Engineer: The target is a bacterial DUF3870 domain-containing protein, with this sequence: MKEIKTVYFISYAKLPNNTSAGALLDYIGLGLYIDYQSGMIEDVAITLLTDEAKLYLKDLMVGFNLHERPLDELVQRIEFHYHGMSQKAIIVVLKAVYERYCHWKKENPTI

The starting design is a 90-residue minibinder: HLSPEEQAERERKVAEFRRELEEIMRERAAKARALGLSPEKIRGVEKEMRQDYNVYVHMAEELDDPDRVIEQAKKQAKQDADQIIERYAQ

Modelled complex:
């Protein structure tokens, strides 16, 4: 039986000024479901307008190992593959979530 | 930092928001059943909706102007749910 090893970290970044009228919120939210033992991103939640963009970004992030690879590699993957208006906001919030995870992990080294 | 009274009021608003999101989930699950989606597909729809809802709830808990956040998030949650259902129905 698989033990529950997932922790959830979430943060927010302000959306660009020219987001479409369909952008109902000022902030993009990003939640990462992380296996804290392995460092693997197991799942991602993003508040975006289109389902296709959300799925694409999820495919870029799920499976990335935060312990084995520097975050900049994931940032570069997003920069190369995702050219939506929200790109910079997504990168800002990803870095914020990562910082929260790293802080939590430092406070809980035996987990 | 909010006063105790301000924090209690925000918590009341967030609790009502959670109930409203559950109502949206029930409505969308019924829509998915009417479209003929299997129980397994409906569970997938609900899982993805709850992941989105968790983000919106955290926003309502932490961002300025929770009334505005809640109002806008309810509209976005409905749009999100319809897109998810459309994908599972293909």
């Amino acid at each position: 039986m698989k033990e529950i090893k997932t922790v959830y970290f979430i943060s927010y970044a302000k959306l660009p000024n020219n987001t479409s009228a369909g952008a109902l919120l000022d902030y993009i939210g990003l939640g990462l479901y992380i296996d804290y033992q392995s460092g693997m991103i197991e799942d991602v939640a993003i508040t975006l307008l289109t389902d296709e963009a959300k799925l694409y970004l999820k495919d870029l992030m799920v499976g990335f190992n935060l312990h084995e690879r520097p975050l900049d590699e994931l940032v570069q993957r997003i920069e190369f593959h995702y050219h939506g208006m929200s790109q910079k906001a997504i990168i800002v919030v990803l870095k914020a979530v990562y910082e929260r995870y790293c802080h939590w992990k430092k406070e809980n080294p035996t987990i | 930092h909010l006063s105790p009274e301000e924090q209690a009021e925000r918590e009341r608003k967030v609790a009502e928001f959670r109930r409203e999101l559950e109502e949206i989930m029930r409505e969308r699950a019924a829509k998915a059943r009417a479209l003929g989606l299997s129980p397994e597909k409906i569970r997938g729809v609900e899982k993805e909706m709850r992941q989105d809802y968790n983000v919106y709830v955290h926003m309502a808990e932490e961002l300025d102007d929770p009334d505005r956040v809640i109002e806008q998030a309810k509209k976005q949650a409905k749009q999100d749910a319809d897109q998810i259902i459309e994908r599972y129905a293909q």

Where do they meet?

Analyst: Binder helix 2 crosses the target's strands, with V55, H58 and M59 covering a patch formed by target I10, Y12, Y27, I28, G29 and T47. Binder helix 3 reaches from target L24, in a loop, to target D51 and L55, in a helix. All structures, and all judgments of whether a change strengthens, weakens or preserves binding, are computed rather than measured.

Engineer: Binder K47, in helix 2, only grazes target D43. How would you describe the impact of K47I?

Analyst: Strongly negative, by the prediction, with no reliable bound arrangement. Losing a positive charge near an aspartate may matter, though so faint a contact hardly explains so large a drop.

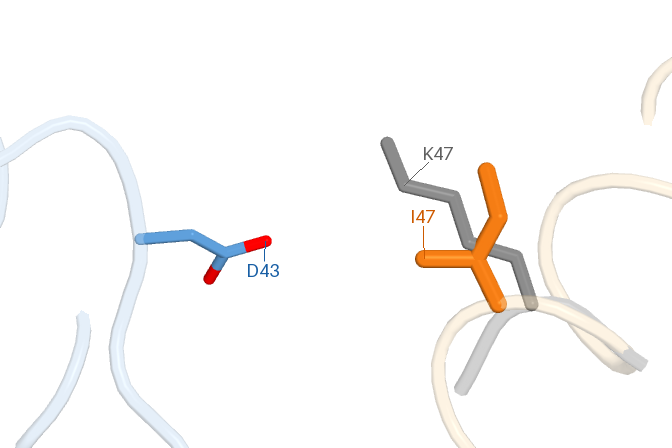
K47I is shown beside target D43, with the old side chain gray, the new one orange and target residues blue. Each close-up shows one of several predicted models, with close polar atoms joined by dashes; a bond that most other predictions lack is treated as absent in the text.

Engineer: Binder R87, in helix 3, forms a salt bridge with target D51 and rests against target L55. Briefly, what does R87E do to binding?

Analyst: It is predicted to impair it. Glutamate still touches target D51, but an acid cannot form a salt bridge with another acid, which probably accounts for the loss.

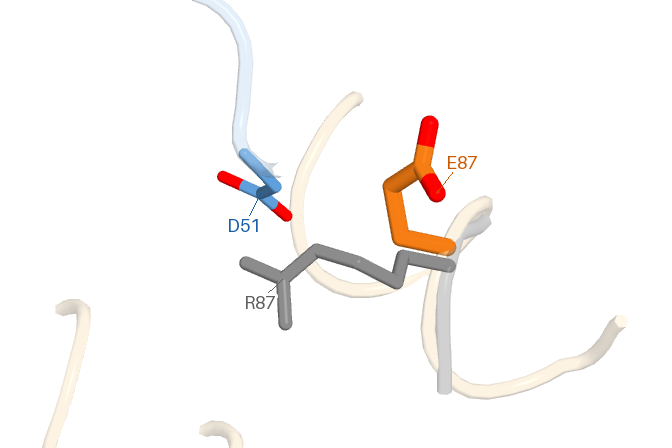
R87E is shown near target D51, with the old binder laid onto the new pose.

Engineer: Binder H58 lies against target I10 and Y12. How does H58E compare with the baseline in affinity?

Analyst: It is expected to fall far short, and no convincing complex emerges. A charged carboxylate is probably a poor replacement for a ring against those largely nonpolar side chains.

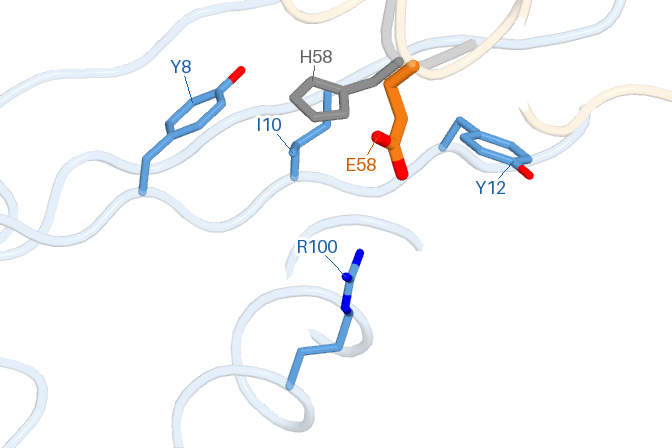
H58E is shown with target Y8, I10, Y12 and R100.

Engineer: Binder L63, in the loop after helix 2, contacts target Y12 and Y27. Would binding be better or worse after L63A?

Analyst: Worse, as modelled. Alanine just brushes target Y12 and loses target Y27. Nearby binder residues pick up contacts, but a methyl group seems too short to span the two rings.

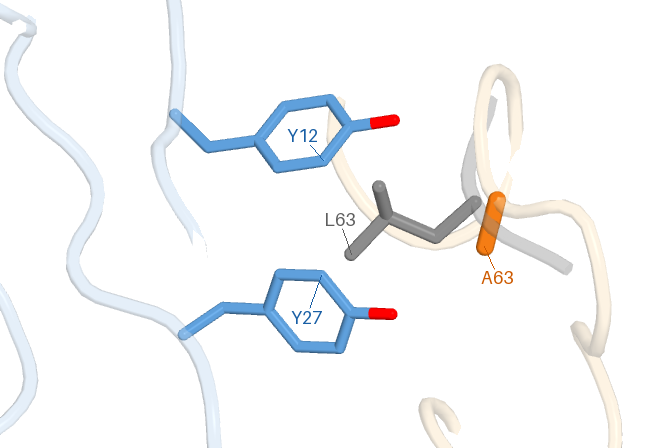
L63A is shown with target Y12 and Y27.

Engineer: Binder K41 in helix 2 and R68 in helix 3 have no lasting target contact, while binder I84 skims target D51. What is the impact of K41E/R68A/I84A?

Analyst: The predicted impact is negative, so the starting design remains the baseline. None of the new residues engages the target consistently, and the contacts do not single out a cause.

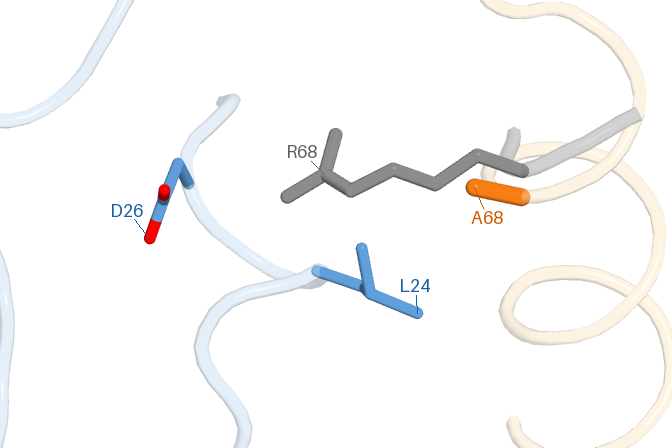
R68A is shown with target L24 and D26.

Engineer: Binder V55 sits on target I10, G29 and T47. Briefly, V55I and binding?

Analyst: It improves predicted binding, and this mutant becomes the baseline. Isoleucine keeps those contacts and adds target L30 and A45. Its extra carbon probably fills space over the strands, where target G29 has no side chain.

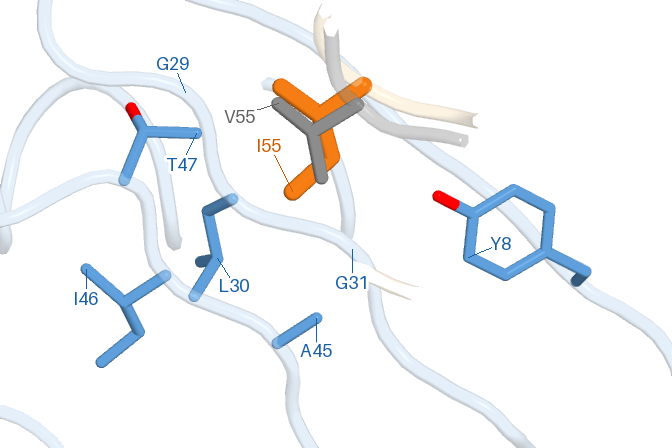
V55I is shown with target G29, L30, A45, T47 and their neighbours.

Engineer: Binder H58 touches target I10 and Y12, whereas binder K75 and Q79, in helix 3, have no regular partners. How does H58Y/K75E/Q79L compare with the baseline?

Analyst: It matches it closely in computed affinity and is not kept. Tyrosine adds contact with target S11 and a hydrogen bond to target R100, while the other two graze target L24. The substitutions could be individually neutral or could offset one another.

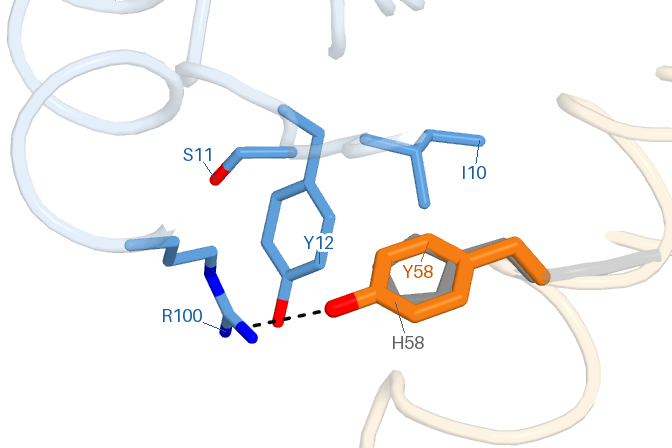
H58Y is shown with target I10, S11, Y12 and R100.

Engineer: Binder Q51, in helix 2, leans on target Y33 and hydrogen-bonds to target D43. Better or worse after Q51V?

Analyst: Much worse, according to the prediction, which cannot place the binder with confidence. Valine is shorter and its side chain cannot hydrogen-bond, so this position probably needs both reach and a polar tip.

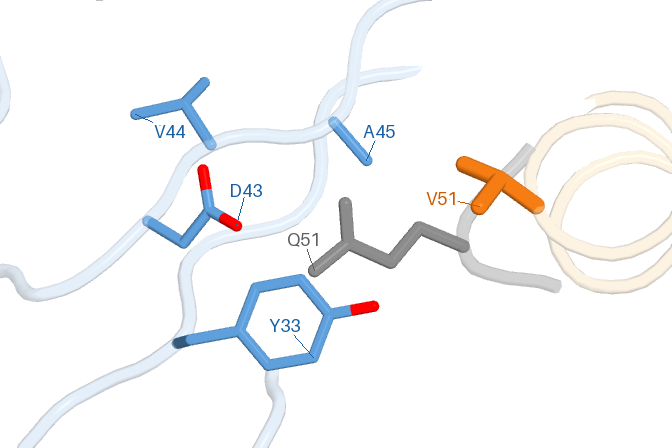
Q51V is shown with target Y33, D43, V44 and A45.

Engineer: In binder helix 3, A73 lightly touches target L24, Q76 skims target L24, L25 and L48, and R87 pairs with target D51. How would you describe the impact of A73R/Q76Y/R87K?

Analyst: Very negative, as computed, with no dependable pose. Two bulkier residues may crowd the target's leucines, or lysine may replace arginine poorly, but their effects cannot be separated.

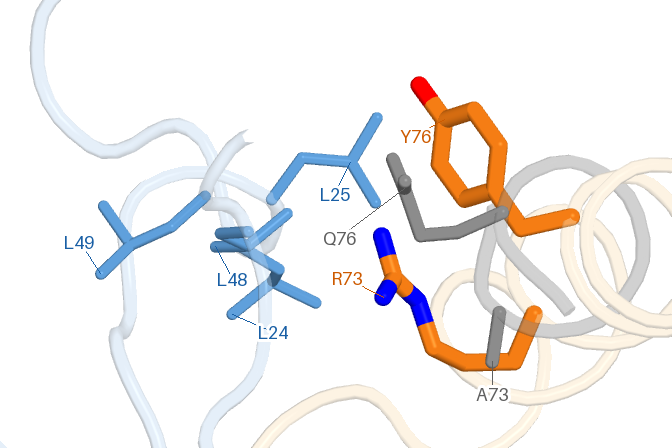
Q76Y and A73R are shown with target L24, L25, L48 and L49.

Engineer: In this baseline, binder K47 forms a salt bridge with target D43, I55 covers the strand patch around target G29, and H58 meets target I10 and Y12. Briefly, K47D/I55V/H58L?

Analyst: It severely impairs predicted binding, and the binder's placement becomes uncertain. The mutant puts an acid near target D43, gives up isoleucine's extra reach and removes a ring. Any of these could contribute.

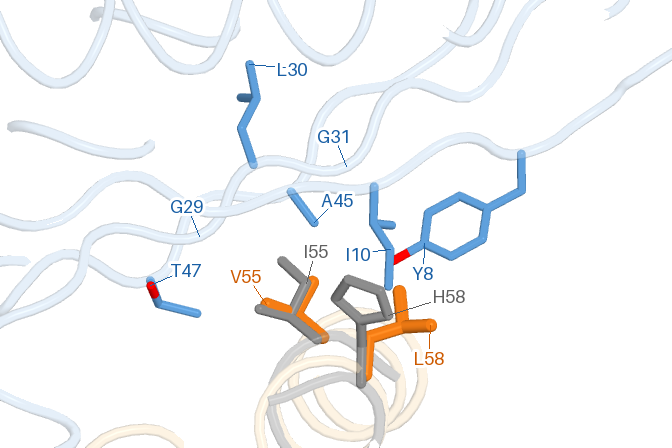
I55V and H58L are laid onto the earlier design's pose, near target residues including I10, G29, A45 and T47.

Engineer: Binder R87 still contacts target D51 and L55. How does R87E compare with the baseline now that it carries I55?

Analyst: It falls far short in predicted affinity. Glutamate sits close to target D51, likely turning attraction into repulsion. Binder I55 also loses target L30, suggesting that the disturbance spreads along the interface.

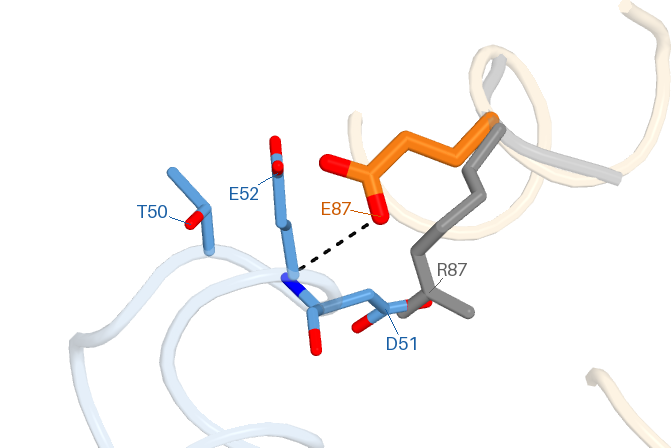
R87E is shown with target T50, D51 and E52, with the old binder laid onto the new pose.

Engineer: Binder I55 contacts target I10, G29, L30, A45 and T47. Would the binder do better or worse with I55H?

Analyst: Far worse, the modelling suggests, with no trustworthy complex. A flat, polar imidazole probably fits badly in a snug site that accepts valine and prefers isoleucine.

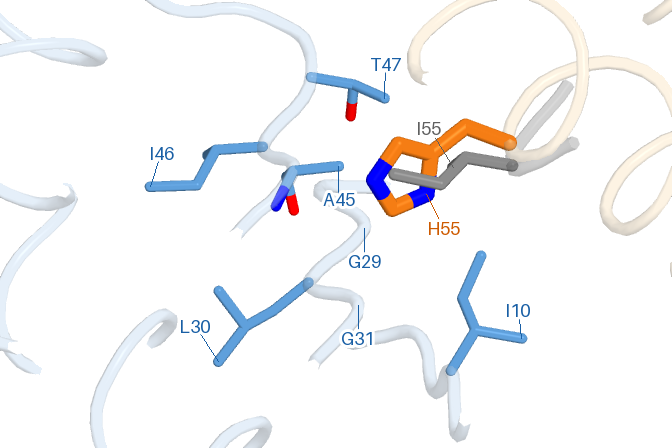
I55H is shown with target I10, G29, L30, A45, T47 and their neighbours.

Engineer: Binder H58 rests on target I10 and Y12. What is the impact of H58Y alone?

Analyst: Positive, by the prediction, and it joins V55I in the baseline. Tyrosine keeps both contacts, adds target S11 and hydrogen-bonds to target R100. It seems to preserve ring packing while reaching a new polar partner. Its earlier companions, K75E/Q79L, apparently masked that benefit.

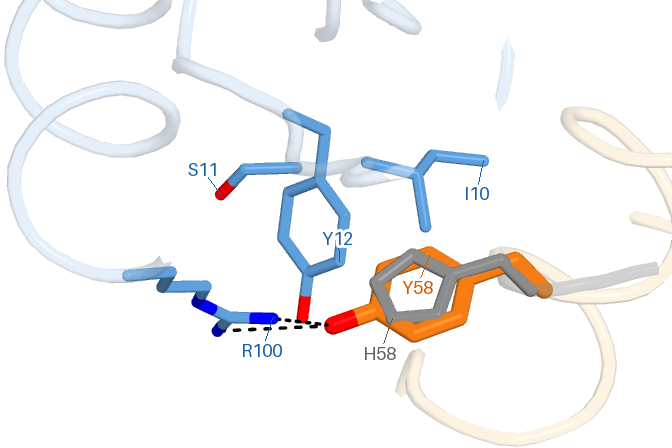
H58Y is shown with target I10, S11, Y12 and R100.

Engineer: Binder R87 retains its salt bridge to target D51 and its contact with target L55. Briefly, R87P and binding?

Analyst: It is expected to impair binding greatly. Proline makes no lasting target contact, and binder Q72 loses its hold on target L24. Besides removing the charge pair, proline may distort the end of helix 3, since it lacks a backbone amide hydrogen.

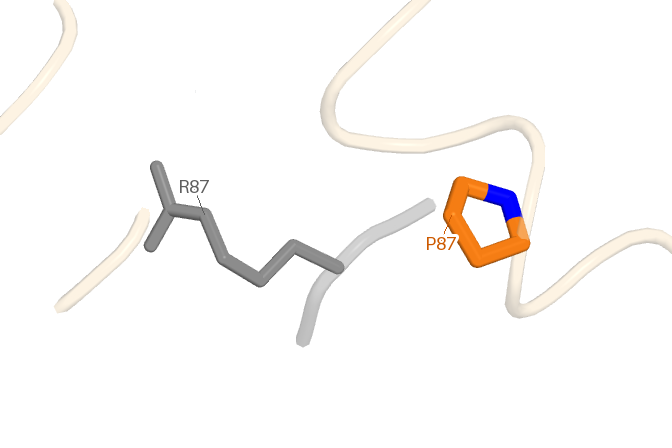
R87P is shown with the old binder laid onto the new pose and no target residue close enough to draw.

Engineer: Binder P39, in helix 2, and K75 have no steady partners, while binder D80, in helix 3, forms a salt bridge with target K54. How does P39S/K75E/D80R compare with the baseline?

Analyst: It outperforms it in predicted affinity, and all three are carried forward. Binder R80 lies against target L49 and forms a salt bridge with target D51, E75 meets target L24, and S39 has no steady contact. Arginine brings a like charge near target K54, but that lysine now pairs with binder E48. This mutant alone cannot apportion the credit.

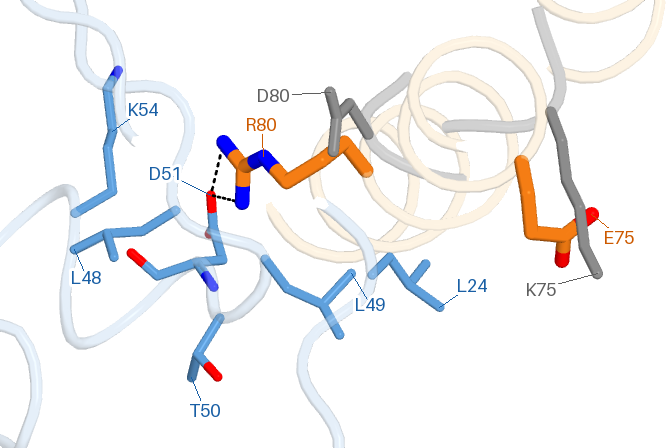
D80R and K75E are shown with target L24, L48, L49, T50, D51 and K54.

Engineer: Binder Y56, in helix 2, presses against target L25 and T47. Better or worse after Y56M?

Analyst: Much worse, as modelled. Methionine holds neither contact, and binder M59 also loses target L25. A broad, rigid ring probably fills this space in a way that a flexible chain cannot.

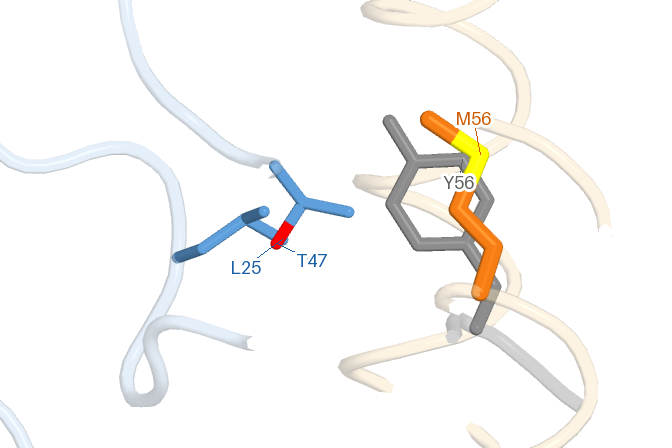
Y56M is shown with target L25 and T47.

Engineer: Binder Q72, in helix 3, touches target L24 and L25, and hydrogen-bonds to the backbone of target L24 and D26 and to the D26 side chain. How would you describe the impact of Q72V?

Analyst: Negative, according to the prediction. Valine still touches both leucines but makes none of those hydrogen bonds, which suggests that the amide helps secure this target loop.

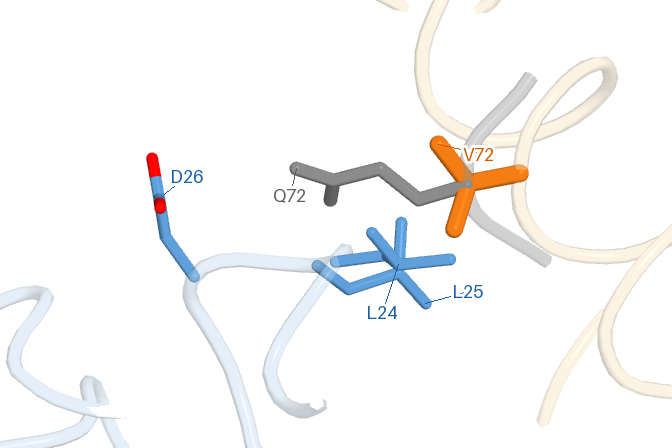
Q72V is shown with target L24, L25 and D26.

Engineer: Binder R80 contacts target L49 and pairs with target D51, close to target K54. Briefly, what does the reversal R80D do?

Analyst: It impairs computed binding. Aspartate regains the salt bridge to target K54 but gives up target L49 and D51. Since binder S39 and E75 stay in place, this isolates a benefit from arginine, probably its combination of long-chain packing and charge pairing.

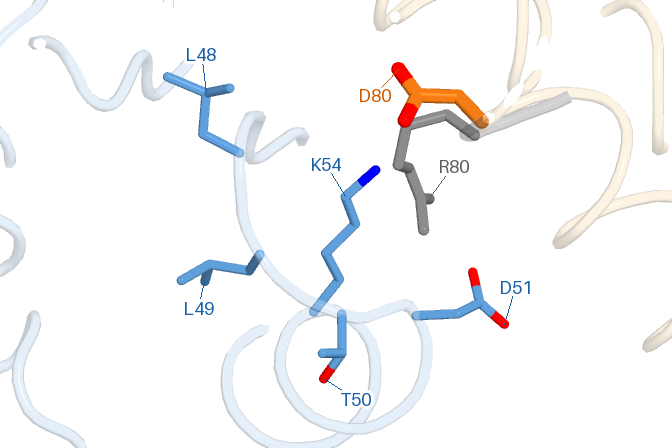
R80D is shown with target L48, L49, T50, D51 and K54.

Engineer: Binder L63 still lies against target Y12 and Y27. How does L63V compare with the baseline?

Analyst: It is predicted to match it closely, and leucine stays. Valine reaches both tyrosines, as alanine does not, so a medium-sized branched side chain appears sufficient.

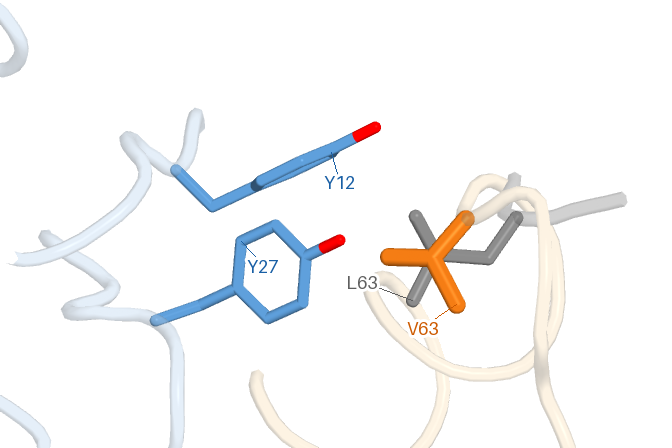
L63V is shown with target Y12 and Y27.

Engineer: Which design is best overall?

Analyst: The one carrying P39S/V55I/H58Y/K75E/D80R. It has a confidently modelled interface and is predicted to bind far better than the start: HLSPEEQAERERKVAEFRRELEEIMRERAAKARALGLSSEKIRGVEKEMRQDYNIYVYMAEELDDPDRVIEQAKEQAKQRADQIIERYAQ

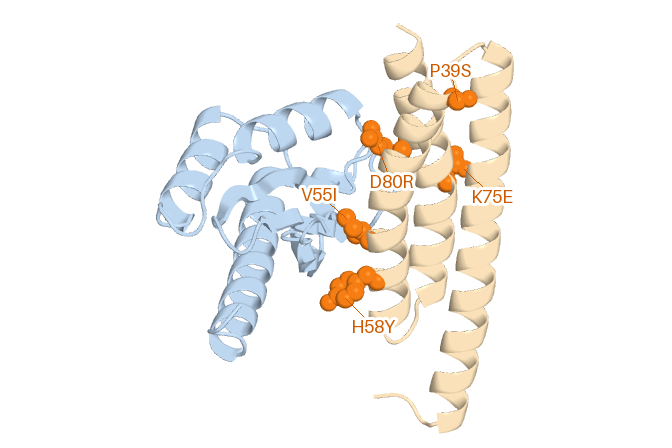
The whole final complex is shown with the target pale blue, the binder pale orange and the side chains that differ from the start as orange spheres.

Engineer: What does this target want from a binder?

Analyst: The predictions favor close nonpolar packing bordered by specific polar contacts. On binder helix 2, that means isoleucine at 55 over target G29, tyrosine at 56 against target L25 and T47, and tyrosine at 58 reaching target R100. Binder M59 and either leucine or valine at 63 cover target Y12 and Y27. Around that core, the predictions favor binder glutamines at 51 and 72, hydrogen-bonding to target D43 and the L24 to D26 loop respectively, and arginines at 80 and 87 paired with target D51.

They disfavor acids at binder positions 58, 80 and 87, histidine at 55, proline at 87, and replacements that lose the ring at 56, the reach at 63 or the amides at 51 and 72. They also favor keeping binder K47, although its contacts do not fully explain why.